Designing a minibinder against a DUF1858 domain-containing protein

The target was a DUF1858 domain-containing protein from Bacteroidota.

Target sequence: MTMATCIITPKTTVADLLTDYPQLEELLINTAPVFVKLKNPILRRTIARVTTIAQAATIANLPVDALVNTLRKAVGQNAPESLNVDGPSYQTQQPSWYDPAVVVDTIDIAAMLDKGEQPVHEVLARLKYLAEGDILAIKAGFLPAPLIDKTLSLRFKHWVKADGKEAYTVYFTR

Starting binder sequence: DDEDEEEVKELIKLFTSKEEVKEFKNFLQQIYFYFEFYYEDENKNGDDDDADEYKEILEMLKSMIEKARKYLKKLEQ

Folding the sequences together gives this model.
């Protein structure tokens, strides 16, 4: 039994965290209300086993370093002196390259998920063959942060358009 | 399995409004999309034990999304 020797890192799973430090559950909930879902026993024994602190921060729209350091401080682990608390900065103002006439396809993630389909593969495949100058639109009820981050690494440009509460259209172009 | 499905039905009953169930379904869709992305980003193509665990979680989420969707349809009656 290695209690109190578990160092909290971005790769620590939520399940391991709460096993070693059950008092952190309320801190997580107070940090971001989305974590209230952790009171759900099904989500605790399934999702929490595979969700790292880094992934939890992304789900909550928090900087990873900020969440890790908050958790470390709460259990007496020293945090690095430098702390980046700024969140991701996505393009939210309509860019000059946007032209609705060149939107060649729209993929509605929420509709696909309601039908039990698997949207990530379809979106990545469509981006791979997107011609220069064309625009792909992605509709979602949530910010699709891992997709945007991946497209930045692939040198795509993006625009996040908020369409209302829990409604986003993200446009991608080369 | 059957025990998880009954627990999902009980979980949905904890919500006091149609809007709360919609928000829960949207959350499940977010988690499904994120985990599907993590699975695809790792480029796993086989019998990797991590890949099998992701598949089980994704199937569970798909089932929960369907139950939430059916419950929402029932509430519109």
């Amino acid at each position: 039994m290695t209690m109190a020797t578990c160092i909290i890192t971005p790769k620590t799973t939520v399940a391991d965290l709460l096993t070693d430090y059950p008092q952190l559950e309320e801190l997580l909930i107070n940090t971001a209300p989305v974590f209230v879902k952790l009171k759900n026993p099904i989500l605790r024994r399934t999702i929490a086993r595979v969700t790292t602190i880094a992934q939890a921060a992304t789900i909550a729209n928090l900087p990873v370093d900020a969440l890790v350091n908050t958790l470390r401080k709460a259990v007496g682990q020293n945090a690095p002196e430098s702390l980046n608390v700024d969140g991701p900065s996505y393009q939210t103002q309509q860019p000059s390259w946007y032209d609705p006439a060149v939107v060649v396809d729209t993929i509605d993630i929420a509709a696909m998920l309601d039908k039990g389909e698997q949207p990530v593969h379809e979106v990545l495949a469509r981006l791979k063959y997107l011609a220069e100058g064309d625009i792909l639109a992605i509709k979602a009820g949530f910010l699709p942060a891992p997709l945007i981050d991946k497209t930045l690494s692939l040198r795509f440009k993006h625009w996040v358009k908020a369409d209302g509460k829990e409604a986003y259209t993200v446009y991608f172009t080369r | 399995d059957d025990e998880d499905e009954e627990e999902v039905k009980e979980l949905i009953k904890l919500f006091t409004s149609k809007e709360e169930v919609k928000e829960f379904k949207n959350f499940l869709q977010q988690i499904y999309f994120y985990f599907e992305f993590y699975y695809e980003d790792e480029n796993k193509n086989g019998d990797d034990d991590d890949a099998d665990e992701y598949k089980e979680i994704l199937e569970m989420l798909k089932s929960m999304i369907e139950k939430a969707r059916k419950y929402l349809k029932k509430l519109e009656q």

Every complex described here was modelled, and every binding outcome was predicted rather than measured.

The first variant combined Y38->W, I57->L and K62->R, and predicted target engagement improved relative to the starting design. On the binder's second helix, Y38 had rested against target Q55, and the larger tryptophan reached T58 and P146 too. On the third helix, L57 traded target T46 for I47, while R62 lost a hydrogen bond to the target's G116 backbone. Broader nonpolar contact may have helped, though no edit was isolated. This variant became the running best.

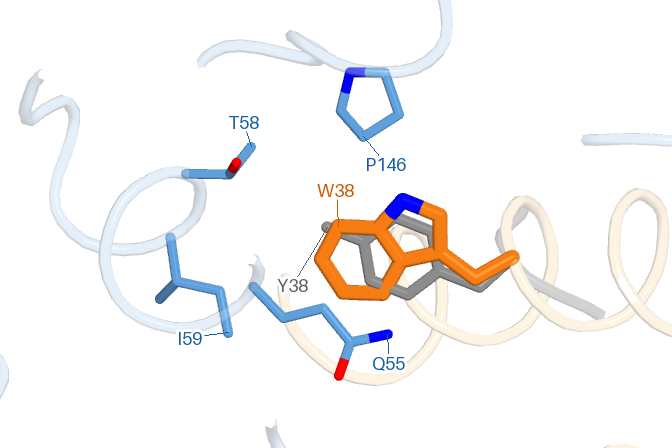
Y38->W beside target Q55, T58, I59 and P146, with the old side chain gray, the new one orange and target residues blue. Each close-up shows one of several predicted models, with close polar atoms joined by dashes; the text follows the consensus of the predictions, so the two can differ.

Carrying K25->E, N26->Y and L57->Q, the binder was predicted to bind far worse than the running best. Reversing the charge at binder position 25 removed a salt bridge to target D114. Tyrosine at 26 lost the hydrogen bond to the target's G141 backbone, and polar Q57 only grazed target V50, where leucine had met both I47 and V50. Any of these losses could have mattered.

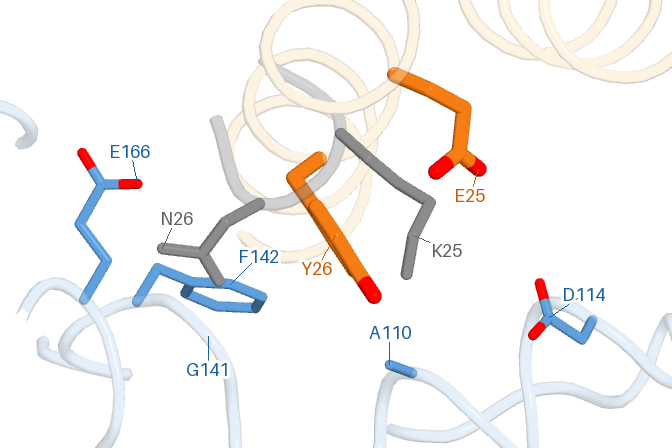
N26->Y and K25->E with target A110, D114, G141, F142 and E166.

Against the running best, F33->N with E40->K lost heavily on predicted binding. Binder F33 had sat among target I109, P119, V120, F142, P144 and L147, and binder E40 had hydrogen-bonded to target H121. The variant could not be placed reliably, so its contacts were unknown, but a polar asparagine plausibly suited that oily patch poorly.

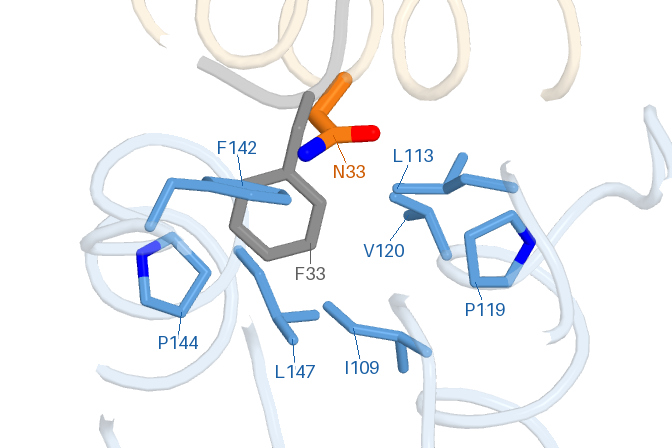
F33->N among target I109, P119, V120, F142, P144 and L147.

Next came I31->M, F33->V and W38->Y, and the result was a looser predicted binder than the running best. Binder M31 kept the same partners, target I47 and I59. Of the phenylalanine's neighbours, however, V33 reached only target F142, and Y38 let go of target T58. Binder Q29 also lost its hydrogen bonds. Shrinking both aromatic side chains may have cost too much contact in this setting.

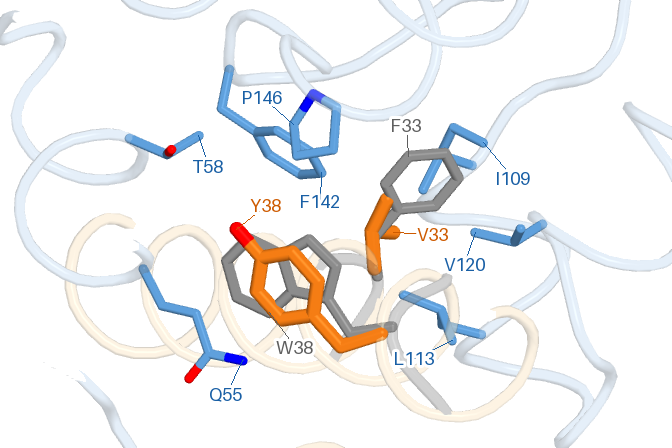
F33->V and W38->Y with target Q55, T58, V120, F142 and P146.

The binder bearing Q30->M, F33->R and L61->D was expected to stick far worse than the running best. Methionine could not replace the hydrogen bond from binder Q30 to the target's I59 backbone. The other edits put charges where F33 had faced the hydrophobic patch and L61 had brushed target I47. No dependable arrangement emerged, so the cost of burying charge remained only a plausible explanation.

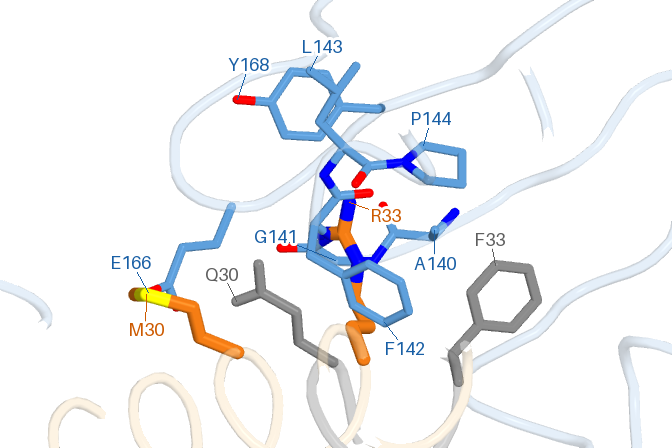
F33->R and Q30->M, laid onto the earlier design's pose, near target G141, F142, L143 and P144.

Taken together, N26->R, Q29->L and R69->K appeared neutral for predicted binding. Binder R26 exchanged a hydrogen bond to target G141 for a salt bridge with E166. L29 stayed against target L113 but gave up the glutamine's hydrogen bonds, while K69 gained one to the target's D114 backbone. Gains and losses may have cancelled, and the running best stood.

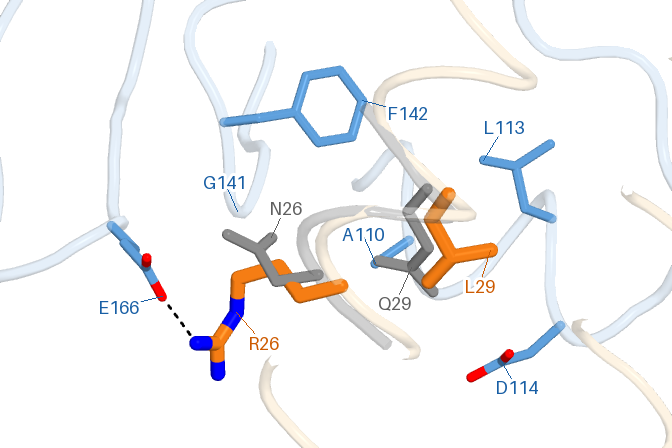
Q29->L and N26->R beside target A110, L113, D114, G141 and E166.

The effect of F33->V with F37->V was to improve predicted engagement over the running best. Binder V33 touched only target F142, and V37 kept target V120, P146 and L147 while releasing L124 and K150. Their neighbours gained, however: binder Y34 reached target P144, and binder E36 added contact with target P119 and a hydrogen bond to the H121 backbone. Perhaps the paired valines let the helix settle differently. F33->V had already appeared in a losing variant, so context seemed to matter. Both edits were carried forward.

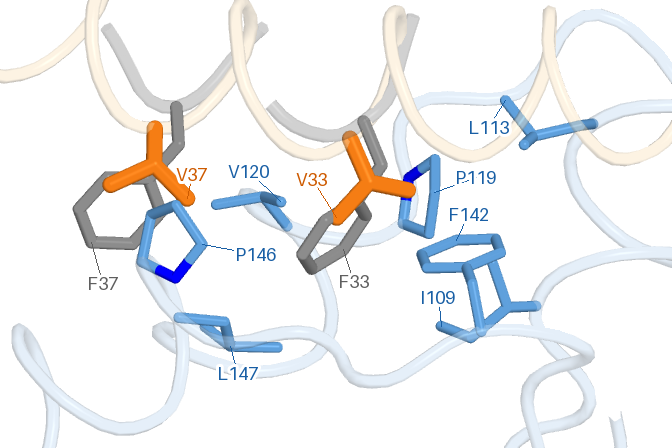
F33->V and F37->V with target P119, V120, F142, P146 and L147.

Carrying L11->Y and Q29->E, the binder was computed to bind like the new running best. On the first helix, Y11 kept contact with target N40 and I42 and added a hydrogen bond to N40. Binder E29 still lay against target A110 and L113, but a hydrogen bond to D114 gave way to neighbouring negative charges. Neither edit was kept.

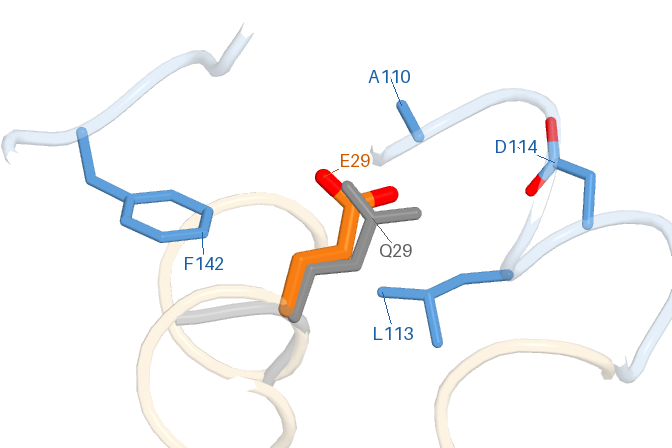
Q29->E beside target A110, L113, D114 and F142.

Against the running best, F27->M, V33->W and R69->N were predicted to lose by a wide margin. Binder F27 had nestled among target V34, K37, L43 and I47, while V33 had met target F142 and R69 target D114. The variant had no trustworthy placement. Tryptophan may have been too bulky at 33, or the ring at 27 may have been missed.

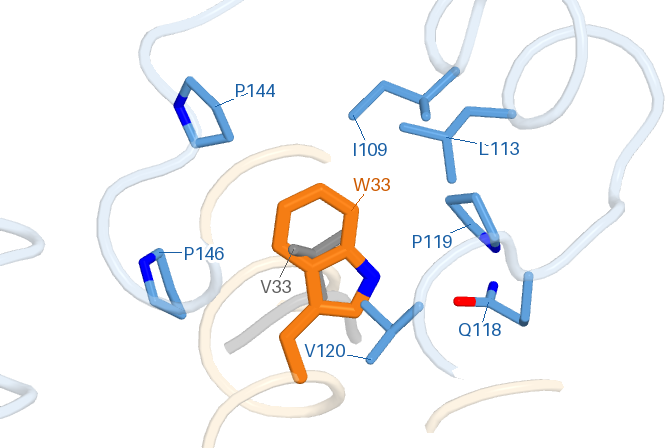
V33->W among target I109, L113, P119, V120, P144 and P146.

The next variant paired V8->N with R69->K and was modelled to be about as tight a binder as the running best. Binder V8 had only skimmed target I42, and asparagine found no lasting partner. K69 stayed against target D114 and hydrogen-bonded to its backbone, while binder E7 lost its salt bridge to target R45. These exchanges apparently amounted to little, and the edits were left behind.

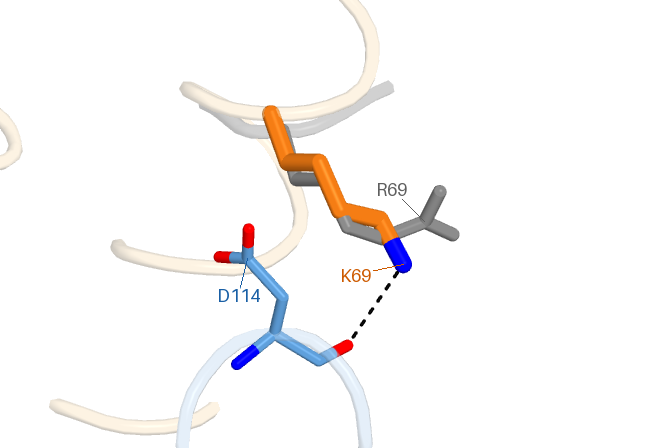
R69->K next to target D114.

The binder bearing D2->E and L11->Y was predicted to hold the target as well as the running best. Neither acid at binder position 2 made a persistent contact. Y11 again hydrogen-bonded to target N40, and binder V8 settled against target I42. A new hydrogen bond can simply replace one to water, which might explain the tie. The running best was unchanged.

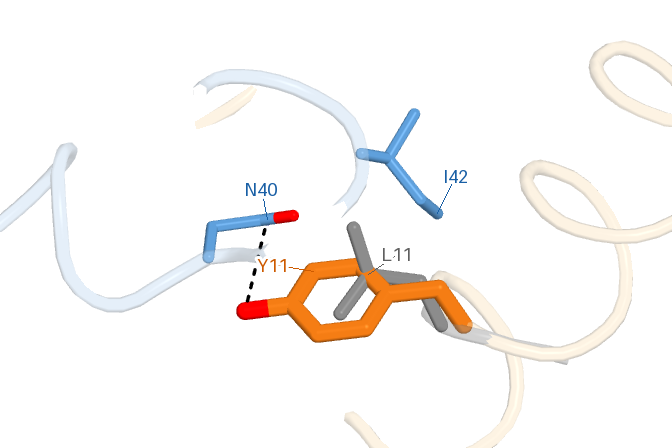
L11->Y beside target N40 and I42.

As a pair, L11->Y and Y34->D appeared to leave predicted binding where it was. Y11 bonded to target N40 once more. Binder Y34 had touched target T58, I59, F142, P144 and P146 and hydrogen-bonded to the L143 backbone, whereas aspartate retained only I59 and P146. Binder W38 picked up target I59, but the contacts did not fully explain why the loss was tolerated. The pair was not adopted.

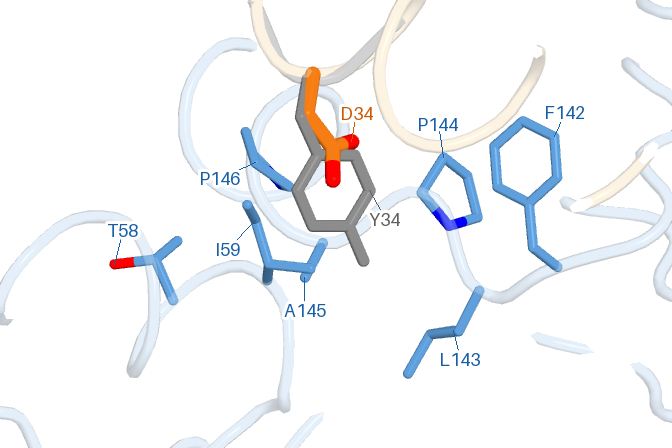
Y34->D with target T58, I59, F142, L143, P144 and P146.

With Q29->E, Y34->D and K44->E, computed engagement was comparable to the running best. Binder E29 again sat near the like charge of target D114, and D34 again kept only target I59 and P146. At binder position 44, a lysine close to target K150 became a glutamate that formed a salt bridge with it. That attractive pairing brought no net gain in this company, and the running best remained.

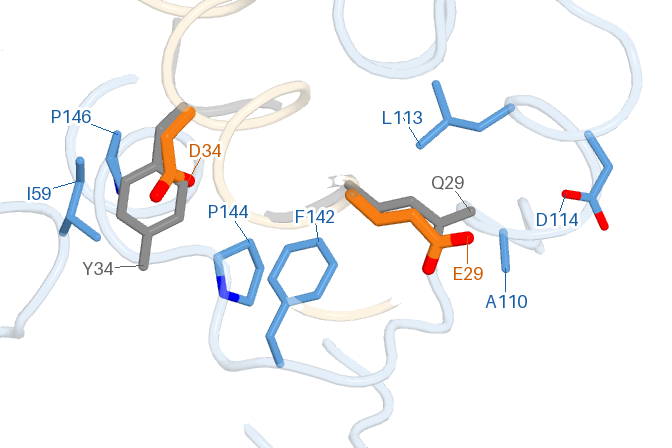
Y34->D and Q29->E near target I59, A110, L113, D114 and P146.

Carrying N26->M and W38->N, the binder was expected to bind worse than the running best. M26 touched target G141 and E166 without the asparagine's hydrogen bond. The small N38 scarcely reached target Q55, where tryptophan had covered Q55, T58 and P146. Binder Y34 also lost its hold on target F142, L143 and P144. The result fitted a role for the large ring at 38 without proving it.

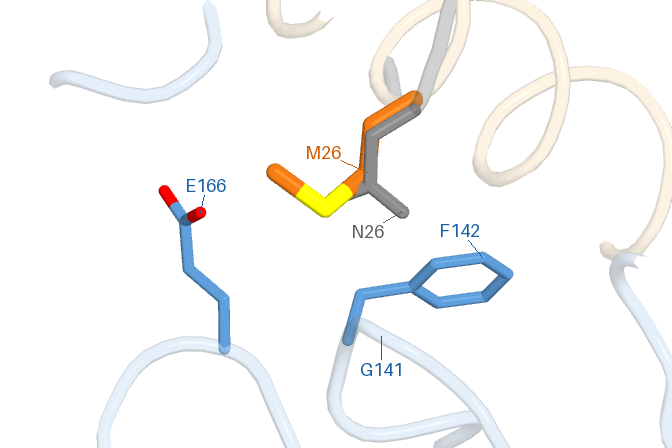
N26->M beside target G141, F142 and E166.

Against the running best, E7->W with M60->Q came out as a predicted tie. Binder W7 gave up the salt bridge to target R45 and lay against P41 and I42. Q60 largely withdrew from target T46, and binder F27 lost target L43. New nonpolar contact may have compensated, or the lost contacts may have contributed little. Neither edit went forward.

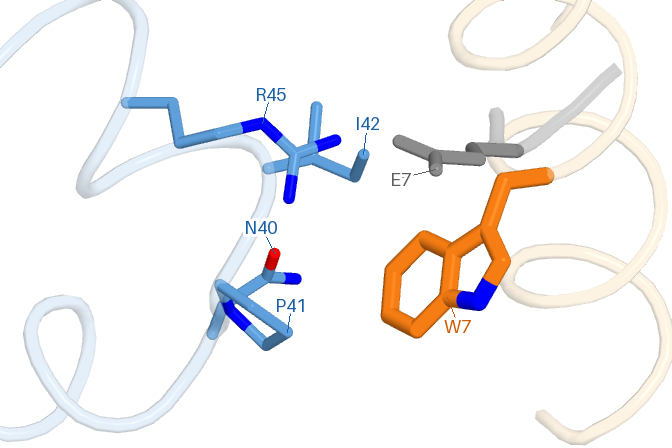
E7->W with target N40, P41, I42 and R45.

Then K25->E was evaluated with E36->N, giving a far looser predicted binder than the running best. The salt bridge to target D114 vanished again. Binder E36 had lain along target Q118, P119 and V120 and hydrogen-bonded to the backbone of V120 and H121, but the shorter, neutral asparagine merely touched V120. A carboxylate is a good partner for backbone amides, so both edits plausibly hurt.

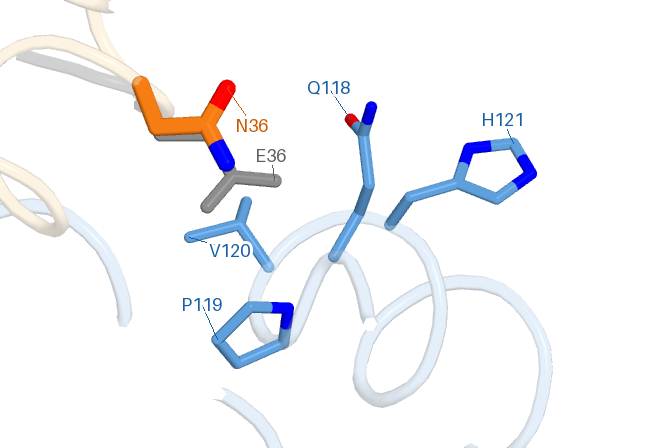
E36->N beside target Q118, P119, V120 and H121.

The binder bearing Q29->M and Y34->E was modelled to stick less well than the running best. M29 kept target A110 and L113 but lost the hydrogen bond to D114. E34 kept target I59, P144 and P146 while losing T58, F142 and the L143 backbone, and binder I31 slipped off target I59. Since variants with leucine at 29 or aspartate at 34 had tied, these contacts offered no clear explanation.

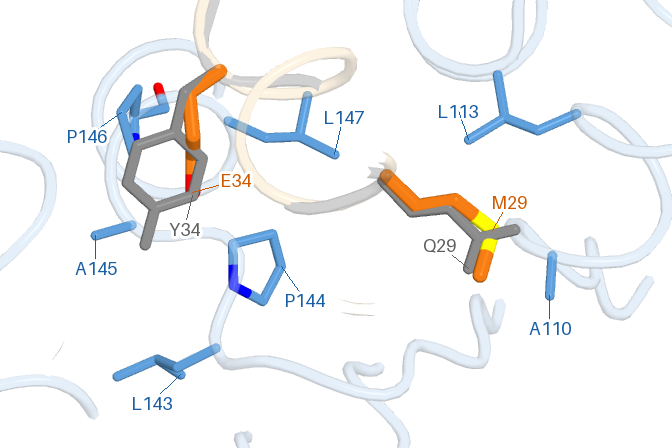
Y34->E and Q29->M near target A110, L113, L143, P144 and P146.

Taken as a set, L11->S, Q30->I and E36->Y were predicted to disfavor binding relative to the running best. Binder S11 made only glancing contact with target I42, while I30 preserved contact with target F142. Y36 leaned on target Q118, V120 and H121 without the glutamate's backbone hydrogen bonds, and binder N26 lost target G141. This again suggested a role for E36, although other edits accompanied it. The set was dropped.

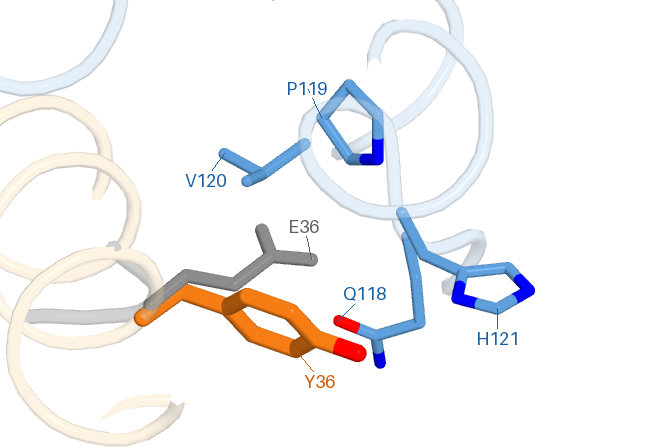
E36->Y with target Q118, P119, V120 and H121.

The best design overall was therefore the seventh variant, carrying F33->V, F37->V, Y38->W, I57->L and K62->R. It was predicted to bind far better than the start, with a confidently modelled interface.

Final binder sequence: DDEDEEEVKELIKLFTSKEEVKEFKNFLQQIYVYFEVWYEDENKNGDDDDADEYKELLEMLRSMIEKARKYLKKLEQ

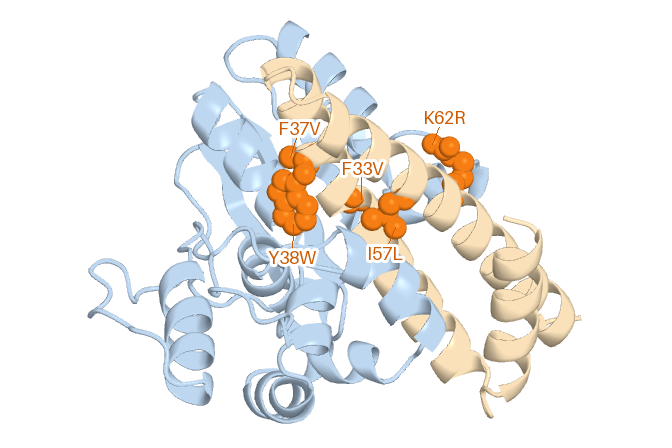
The whole final complex, with the target pale blue, the binder pale orange and side chains that differ from the start as orange spheres.

So what did this target want from a binder? The predictions favored an interface carried by the binder's second helix. That meant paired valines at 33 and 37 against target V120, F142, P146 and L147, and a tryptophan at 38 spanning target Q55, T58 and P146. Hydrophobic binder residues F27, I31 and F35, with L57 on the third helix, covered the target surface around I47 and V50. Among polar residues, the predictions favored a lysine at 25 facing target D114 and a glutamate at 36 meeting the target backbone at V120 and H121. All of these preferences were inferred from combined edits or modelled contacts.

The predictions tolerated several changes on the binder's first helix and at 29, 44, 60 and 69, and even aspartate at 34. They went against variants with asparagine, arginine or tryptophan at 33, an acid at 25, a smaller residue at 38, or either replacement tried for E36.